Nanobody design against charged multivesicular body protein 3 from Tritrichomonas foetus

Target sequence: MMNQVVRLPEVQATMCKLQQEMQKSGIAQEMMDDAMDAIDDTEPEDQELATKLIYNQIVGEINKAGTKQIEPIPIDPTEIQENPELVKLAAS

Starting nanobody, numbered sequentially along the chain: EVQLVESGGGLVQAGGSLGLSCSASGLSSGFHTLGWYRQAPGKQREFVARIGTFGITNYADTVKGRFTISRDNAKNTVYLQMNSLKPEDTAVYYCSSKDSYGDQYWGQGTLVTVSS

A model of the two together, with the target as the first chain:
Amino acid sequence: MMNQVVRLPEVQATMCKLQQEMQKSGIAQEMMDDAMDAIDDTEPEDQELATKLIYNQIVGEINKAGTKQIEPIPIDPTEIQENPELVKLAAS
Amino acid sequence: EVQLVESGGGLVQAGGSLGLSCSASGLSSGFHTLGWYRQAPGKQREFVARIGTFGITNYADTVKGRFTISRDNAKNTVYLQMNSLKPEDTAVYYCSSKDSYGDQYWGQGTLVTVSS
Repeated sequence: MMNQVVRLPEVQATMCKLQQEMQKSGIAQEMMDDAMDAIDDTEPEDQELATKLIYNQIVGEINKAGTKQIEPIPIDPTEIQENPELVKLAAS
Repeated sequence: EVQLVESGGGLVQAGGSLGLSCSASGLSSGFHTLGWYRQAPGKQREFVARIGTFGITNYADTVKGRFTISRDNAKNTVYLQMNSLKPEDTAVYYCSSKDSYGDQYWGQGTLVTVSS
């Protein structure tokens, strides 16, 4: 397990849901791969929040293009502002 | 309409450095991956470097440790800093953008020549 990242069940479930929504919307797999890498680069204690941020950004792209509206996951903005890496990710 | 314009190409001595930039326009919405490819005469276009939508970078093995990709999202610009250049790096360098749906766009290319 030297080069594997252990993910919380909540993170994995959100990533699975995200992949399903991307496939239904025709979003390229490369974008999911980039998202997974960014989450895995994040400190373990921040990964759940990073996952929610990335989920919401991709859902925003999907919602902009269609008549379907996928609900974003609620995020407390103050939790993001305390972490420069998450601020950078949210600004993407 | 998506337009990619490369700049910074030229002639440089082996061991030298050169910075490329690529200005993207028409990317008014959505997320996209920005990258660099190169094509030497008589060879297939090959991947050089990529910076993903969420900031993750990837490099071809032949350039790791020598080239650095970065992006400025406010300017829709991607950069390639090339250090320790070798004659084998001589090629036309193409900027690339891939949008959320996998559609890929290319610039016209900029020539980099590395002399011995």

All structures and substitution effects described here come from computational prediction, and none has been measured.

1. With T53L/Y101D, predicted binding is sharply reduced. In the starting design, the first baseline, binder Tyr101 in CDR3 rests against target Gly26 and Ile27, while Thr53 in CDR2 only grazes the target. The candidate has no reliable pose. Replacing an aromatic ring with a short, charged side chain plausibly removes useful packing, though Leu53 may contribute.

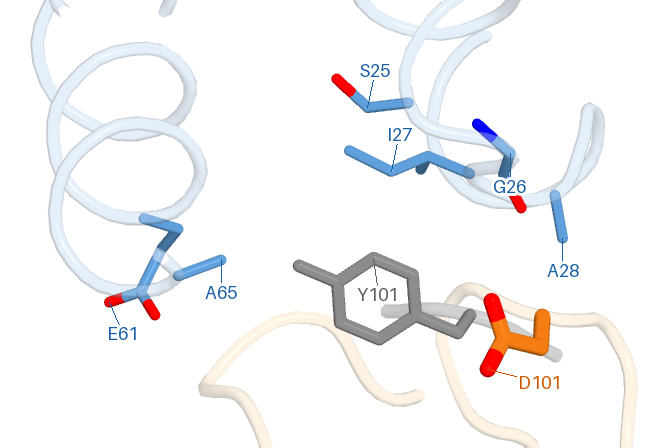
Y101D near target Gly26 and Ile27, with the old side chain gray, the new one orange and target residues blue. These views use one predicted model apiece and draw its polar contacts as dashes; the text follows the consensus of the predictions, so the two can differ.

2. G30K/S100D is expected to hurt badly, and the model cannot place the binder with confidence. In the baseline, the backbone of Gly30 in CDR1 and Ser100 in CDR3 both hydrogen-bond to target Glu61. An aspartate beside that carboxylate could be repelled, but its effect cannot be separated from that of Lys30.

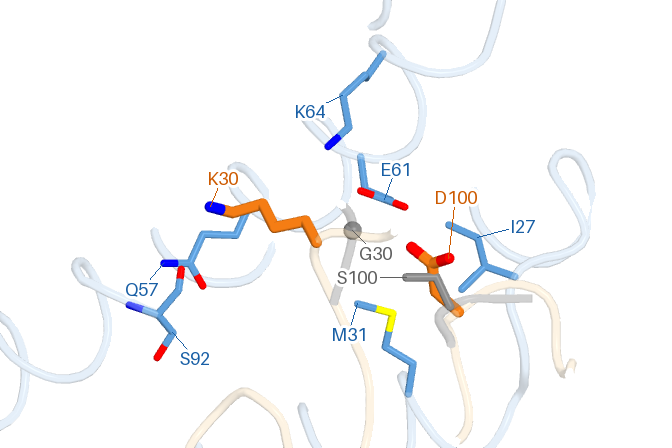
G30K/S100D overlaid on the baseline pose, near target Ile27, Met31 and Glu61.

3. For R50S/G52L/F54I, the predicted effect is strongly negative, with no dependable pose. Binder Phe54 in CDR2 normally lies against a largely hydrophobic patch of target Met31, Asp34, Ala35, Ile54, Ile58 and Leu89. A shorter, branched isoleucine may cover it poorly, and Leu52 may crowd a spot where glycine sits near target Asp34.

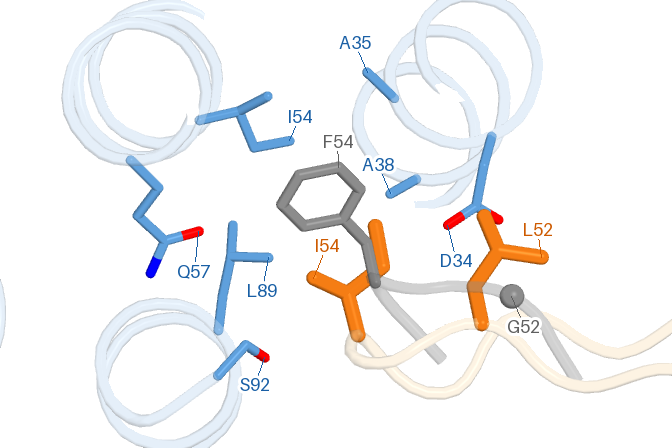
G52L/F54I overlaid on the baseline pose, near target Asp34, Ala35, Ile54 and Leu89.

4. T53H/S100M makes the modelled interaction stronger and becomes the baseline. Binder Met100 keeps the backbone hydrogen bond to target Ala28 and trades serine's hydrogen bond to Glu61 for packing against Ile27 and Glu61. His53 settles against target Ser92, which threonine only brushed. Binder Arg50 also gains packing on target Glu30, while Phe54 loses it on Asp34. The added side-chain contact probably helps, although neither substitution is tested alone.

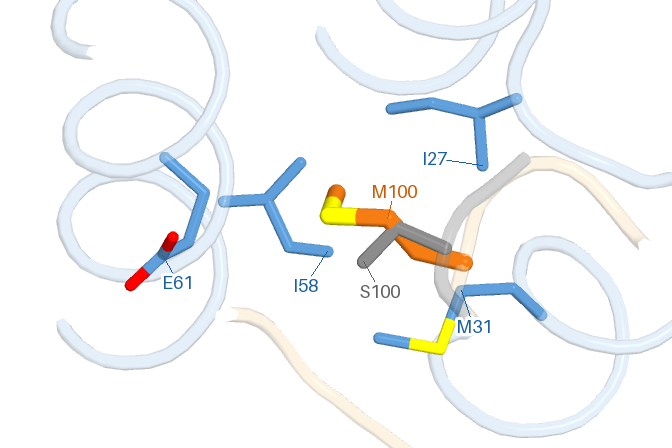
S100M beside target Ile27, Met31, Ile58 and Glu61.

5. R50N/F54M is expected to reduce affinity. Binder Arg50 forms a salt bridge with target Glu30, which the shorter, neutral asparagine hardly reaches. Met54 retains target Ala38, Ile54 and Ile58 and adds packing and a backbone hydrogen bond at Asp34, but gives up Met31, Ala35 and Leu89. Both the lost charge pair and the thinner hydrophobic coverage could matter.

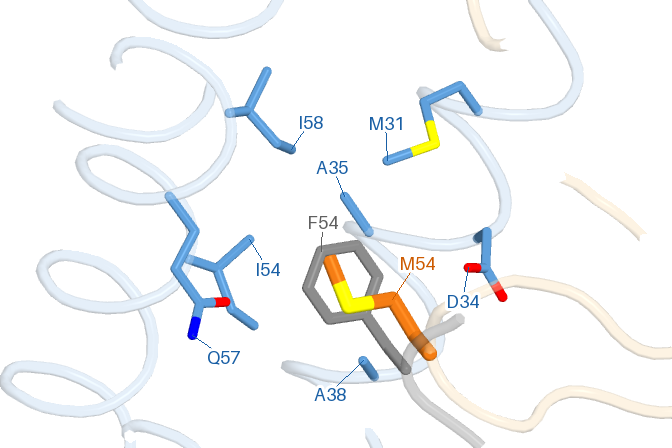
F54M among target Met31, Asp34, Ala38, Ile54 and Ile58.

6. With G30N/M100V, the modelled interaction gets weaker. Binder Val100 keeps methionine's contacts and adds target Met31, while Asn30, like the glycine before it, makes little contact. Elsewhere, binder Ser29 gains a hydrogen bond to target Glu61 and Phe54 regains Asp34, but Arg50 stops packing on Glu30. These mixed changes do not clearly explain the decline.

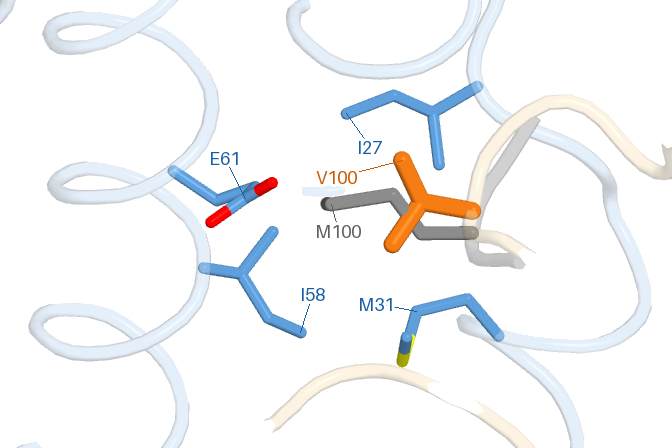
M100V beside target Ile27, Met31, Ile58 and Glu61.

7. F54R/I56V/Y101K greatly reduces predicted binding and leaves the pose uncertain. Two aromatic residues that pack against the target become charged, and binder Ile56, which lies on target Asp37 and Ala38, is shortened. Although the target is acidic, its surfaces at binder positions 54 and 101 are mostly nonpolar and probably repay little of the cost of burying a charge.

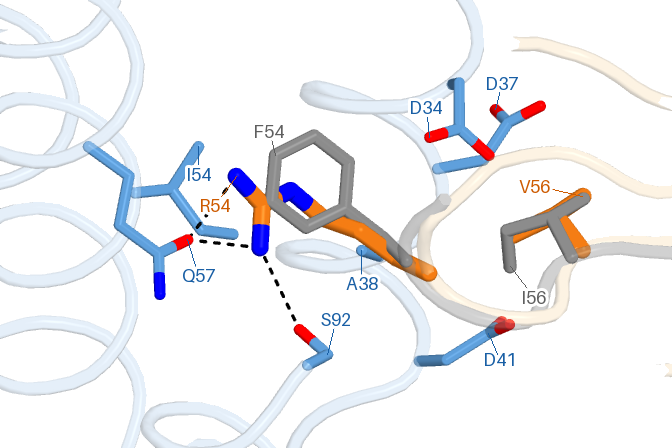
F54R/I56V near target Asp34, Asp37, Ala38 and Ile54.

8. The predicted effect of T33Y/R50K/F54H is negative. Binder Tyr33 adds packing on target Glu30 and Asp34 and a hydrogen bond to the Glu30 backbone, but Lys50 holds no steady contact despite keeping the positive charge. His54 hydrogen-bonds to target Asp34 and Gln57 while losing Met31, Ala35 and Ile58. The new contacts apparently fail to offset the missing salt bridge and hydrophobic packing.

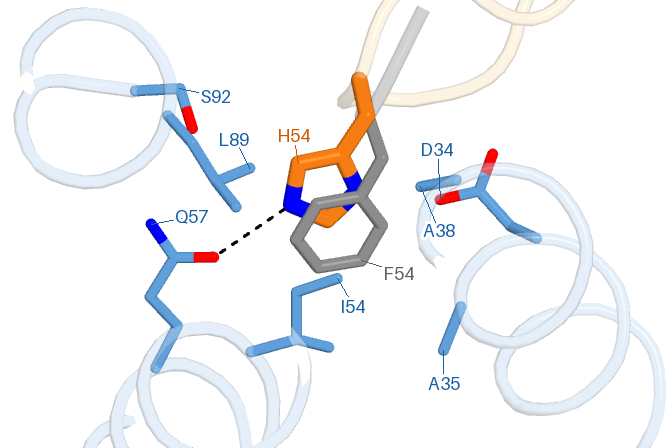
F54H among target Asp34, Ala38, Ile54, Gln57 and Leu89.

9. S29T/F54K is expected to reduce affinity severely, and no trustworthy pose emerges. Binder Ser29 in CDR1 only skims target Glu61 and Lys64, so lysine at the hydrophobic patch is the more obvious suspect. Threonine could still disturb the shape of the loop.

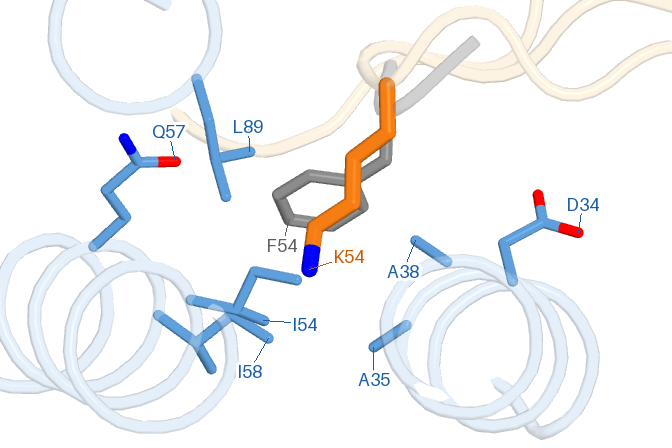
F54K overlaid on the baseline pose, near target Ala35, Ile54, Ile58 and Leu89.

10. With F54V/Y101Q, the modelled interaction becomes much weaker and its geometry unreliable. Neither replacement is charged, but both remove a ring. Valine is probably too small to span target Met31, Ile54 and Leu89, and glutamine offers less flat surface to Gly26 and Ile27.

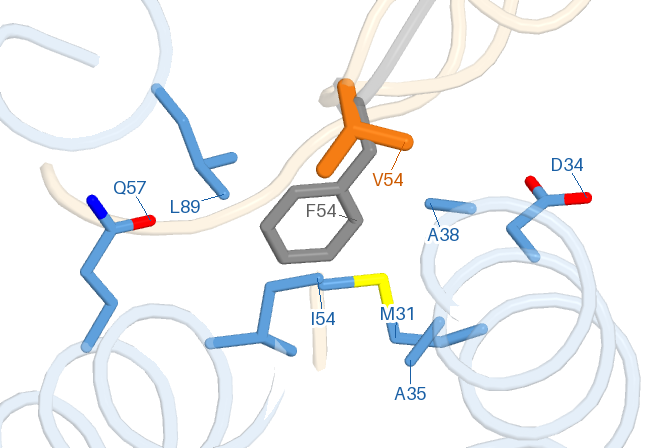
F54V overlaid on the baseline pose, near target Met31, Ala35, Ile54 and Leu89.

11. G30I/F54Y/K98E improves predicted binding, and all three substitutions carry forward. Binder Tyr54 keeps most of phenylalanine's packing, exchanging target Ile58 for Asp34, and adds a hydrogen bond to Gln57. The backbones of binder residues 53 to 55 now hydrogen-bond to Asp34, Ile30 packs on target Glu61, and Ser29 hydrogen-bonds to that same glutamate. These gains seem to outweigh two costs: binder Ile56 loses target Ala38, and Glu98 replaces a salt bridge to target Glu30 with a nearby like charge. Glu98 may therefore be tolerated without being useful.

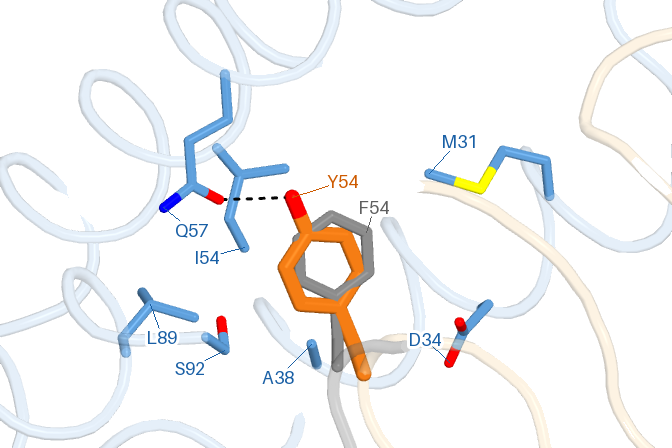
F54Y among target Met31, Asp34, Ile54, Gln57 and Leu89.

12. Y101P/G102D has a large negative predicted effect, and the binder finds no convincing position. Proline removes the ring that covers target Gly26 and Ile27 and constrains the backbone next to Met100, which hydrogen-bonds to target Ala28. Aspartate also replaces a flexible glycine, so either change could distort CDR3.

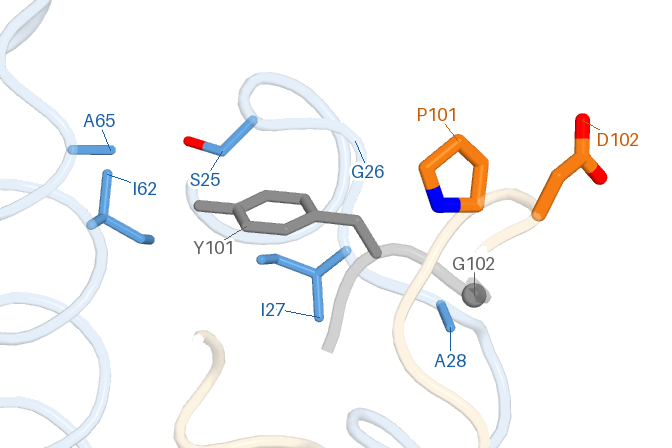
Y101P/G102D overlaid on the baseline pose, near target Gly26, Ile27 and Ala28.

13. After S29T/Y54F, predicted binding falls steeply. The binder shifts, taking Phe54 away from target Asp34, Ala38, Ile54 and Leu89 and toward Ile27, Ile58 and Glu61. Binder Thr29 lacks serine's hydrogen bond to Glu61, and Arg50 loses its salt bridge to target Glu30. The tyrosine hydroxyl may help fix the pose, but phenylalanine served in earlier baselines, so Thr29 or the substitutions acquired since may share responsibility.

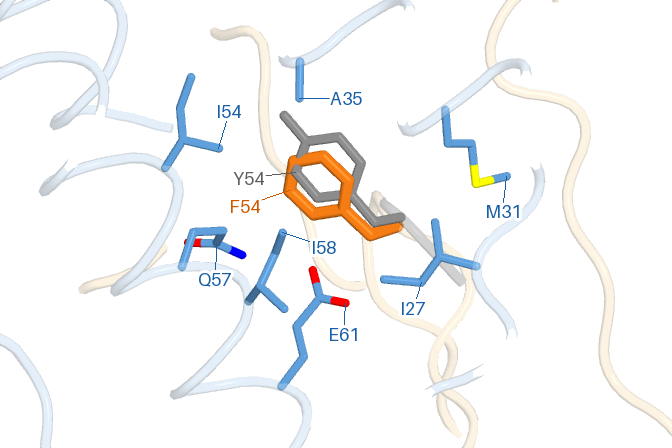
Y54F with the baseline binder overlaid on the new pose, near target Ile27, Met31, Gln57, Ile58 and Glu61.

14. S29P/F31Y is expected to hurt considerably, with no credible pose remaining. Binder Phe31 in CDR1 packs against target Met31, Gln57, Ile58 and Glu61, where there may be no room for an extra hydroxyl. Proline meanwhile removes the Ser29 hydrogen bond to Glu61 and may bend the same loop.

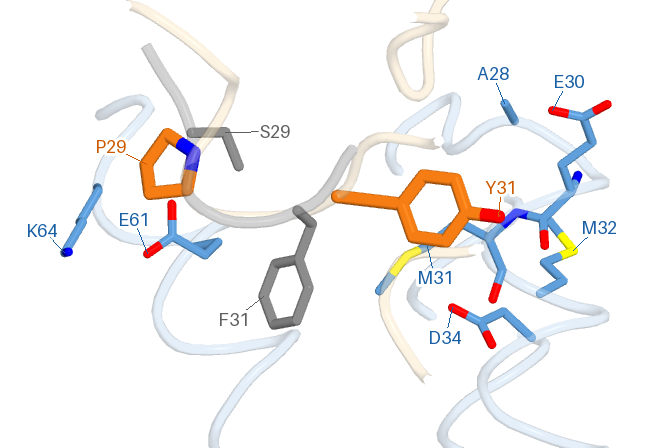
S29P/F31Y overlaid on the baseline pose, near target Met31, Glu61 and Lys64.

15. For S29N/R50N, predicted binding is heavily reduced and the placement is unresolved. The candidate alters two polar links, binder Ser29 to target Glu61 and binder Arg50 to target Glu30. Asparagine cannot form a salt bridge, and this result, like the earlier replacements of Arg50, suggests that arginine's reach and charge matter together.

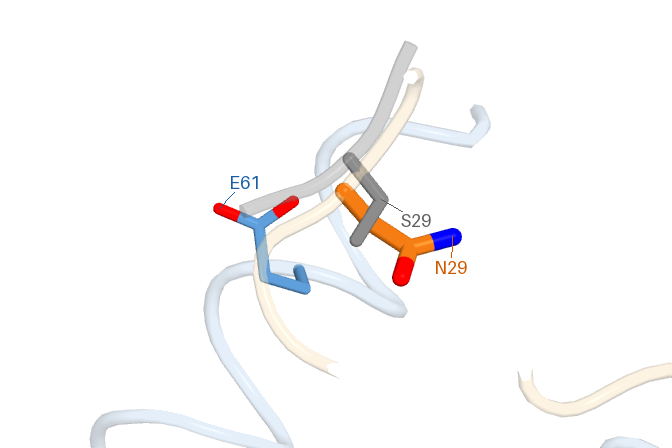
S29N overlaid on the baseline pose, beside target Glu61.

16. F31Y/Y54K leaves the modelled interaction far weaker, without a confident structure. Both binder rings that touch target Met31 change at once. Lysine is unlikely to reproduce the broad packing of Tyr54, and Tyr31 again appears alongside another disruptive change, so its own effect remains unknown.

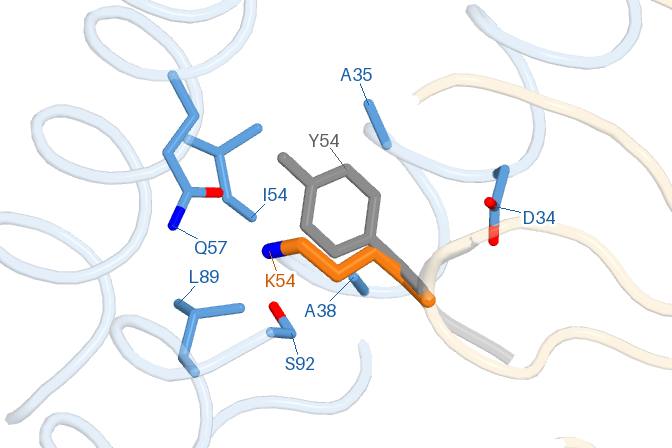
Y54K overlaid on the baseline pose, near target Asp34, Ile54, Gln57 and Leu89.

17. S29E/I56R is expected to enhance affinity and is adopted as the baseline. Binder Arg56 preserves isoleucine's packing on target Asp33, Asp34 and Asp37 and its backbone hydrogen bond to Asp34, then adds salt bridges to Glu30 and Asp37. This acidic stretch of helix suits a long cation, making arginine the likelier source of the gain. Binder Glu29 gives up the hydrogen bond to target Glu61, so that bond appears dispensable.

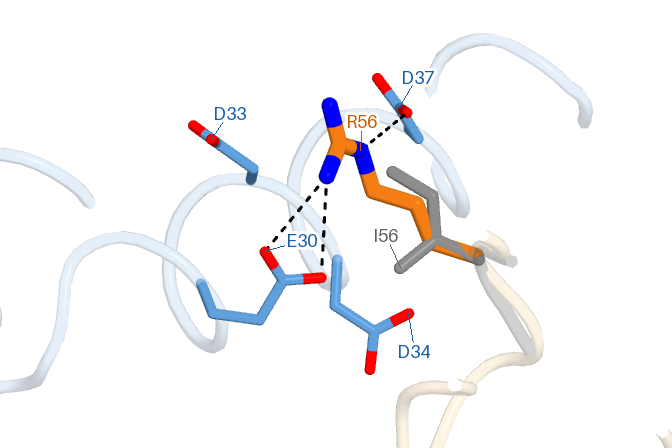
I56R beside target Glu30, Asp33, Asp34 and Asp37.

Candidate 17 is the best design overall, with a confidently modelled interface and much stronger predicted binding than the starting nanobody. It carries S29E/G30I/T53H/F54Y/I56R/K98E/S100M.

Final sequence: EVQLVESGGGLVQAGGSLGLSCSASGLSEIFHTLGWYRQAPGKQREFVARIGHYGRTNYADTVKGRFTISRDNAKNTVYLQMNSLKPEDTAVYYCSSEDMYGDQYWGQGTLVTVSS

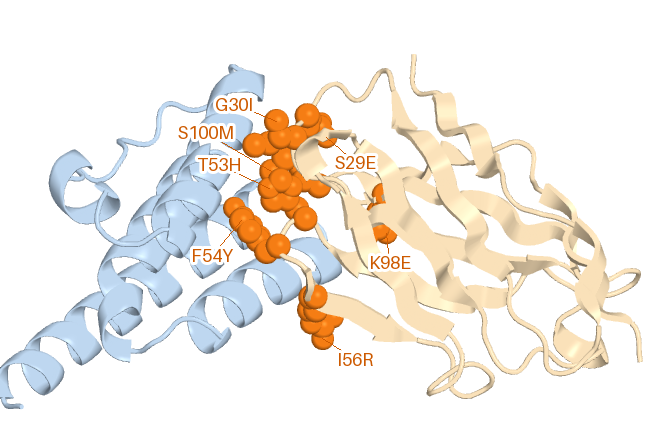
The final complex, with the target pale blue, the binder pale orange and side chains that differ from the start as orange spheres.

The predictions favor aromatic packing on the target's hydrophobic patch, with positive charge directed at the neighboring acidic helix face. Binder position 54 does best with tyrosine, which covers target Met31, Ala35, Ala38, Ile54 and Leu89 while hydrogen-bonding to Gln57, and Phe31 packs alongside it. Arginines at binder positions 50 and 56 pair with target Glu30, the latter also with Asp37, and the backbone of binder residues 53 to 56 engages target Asp34. In CDR3, Met100 and Tyr101 cover target Ile27, with Met100 also bonded to the Ala28 backbone. Met100 and binder Ile30 both supply nonpolar packing against target Glu61.

The predictions argue against charged or small branched residues at binder position 54, against replacing Arg50 or Tyr101, and more tentatively against Tyr31 or Thr29. Every candidate combines substitutions, so these preferences are inferences, and the weakest case among the retained changes is for Glu29 and Glu98, which add no evident favorable contact.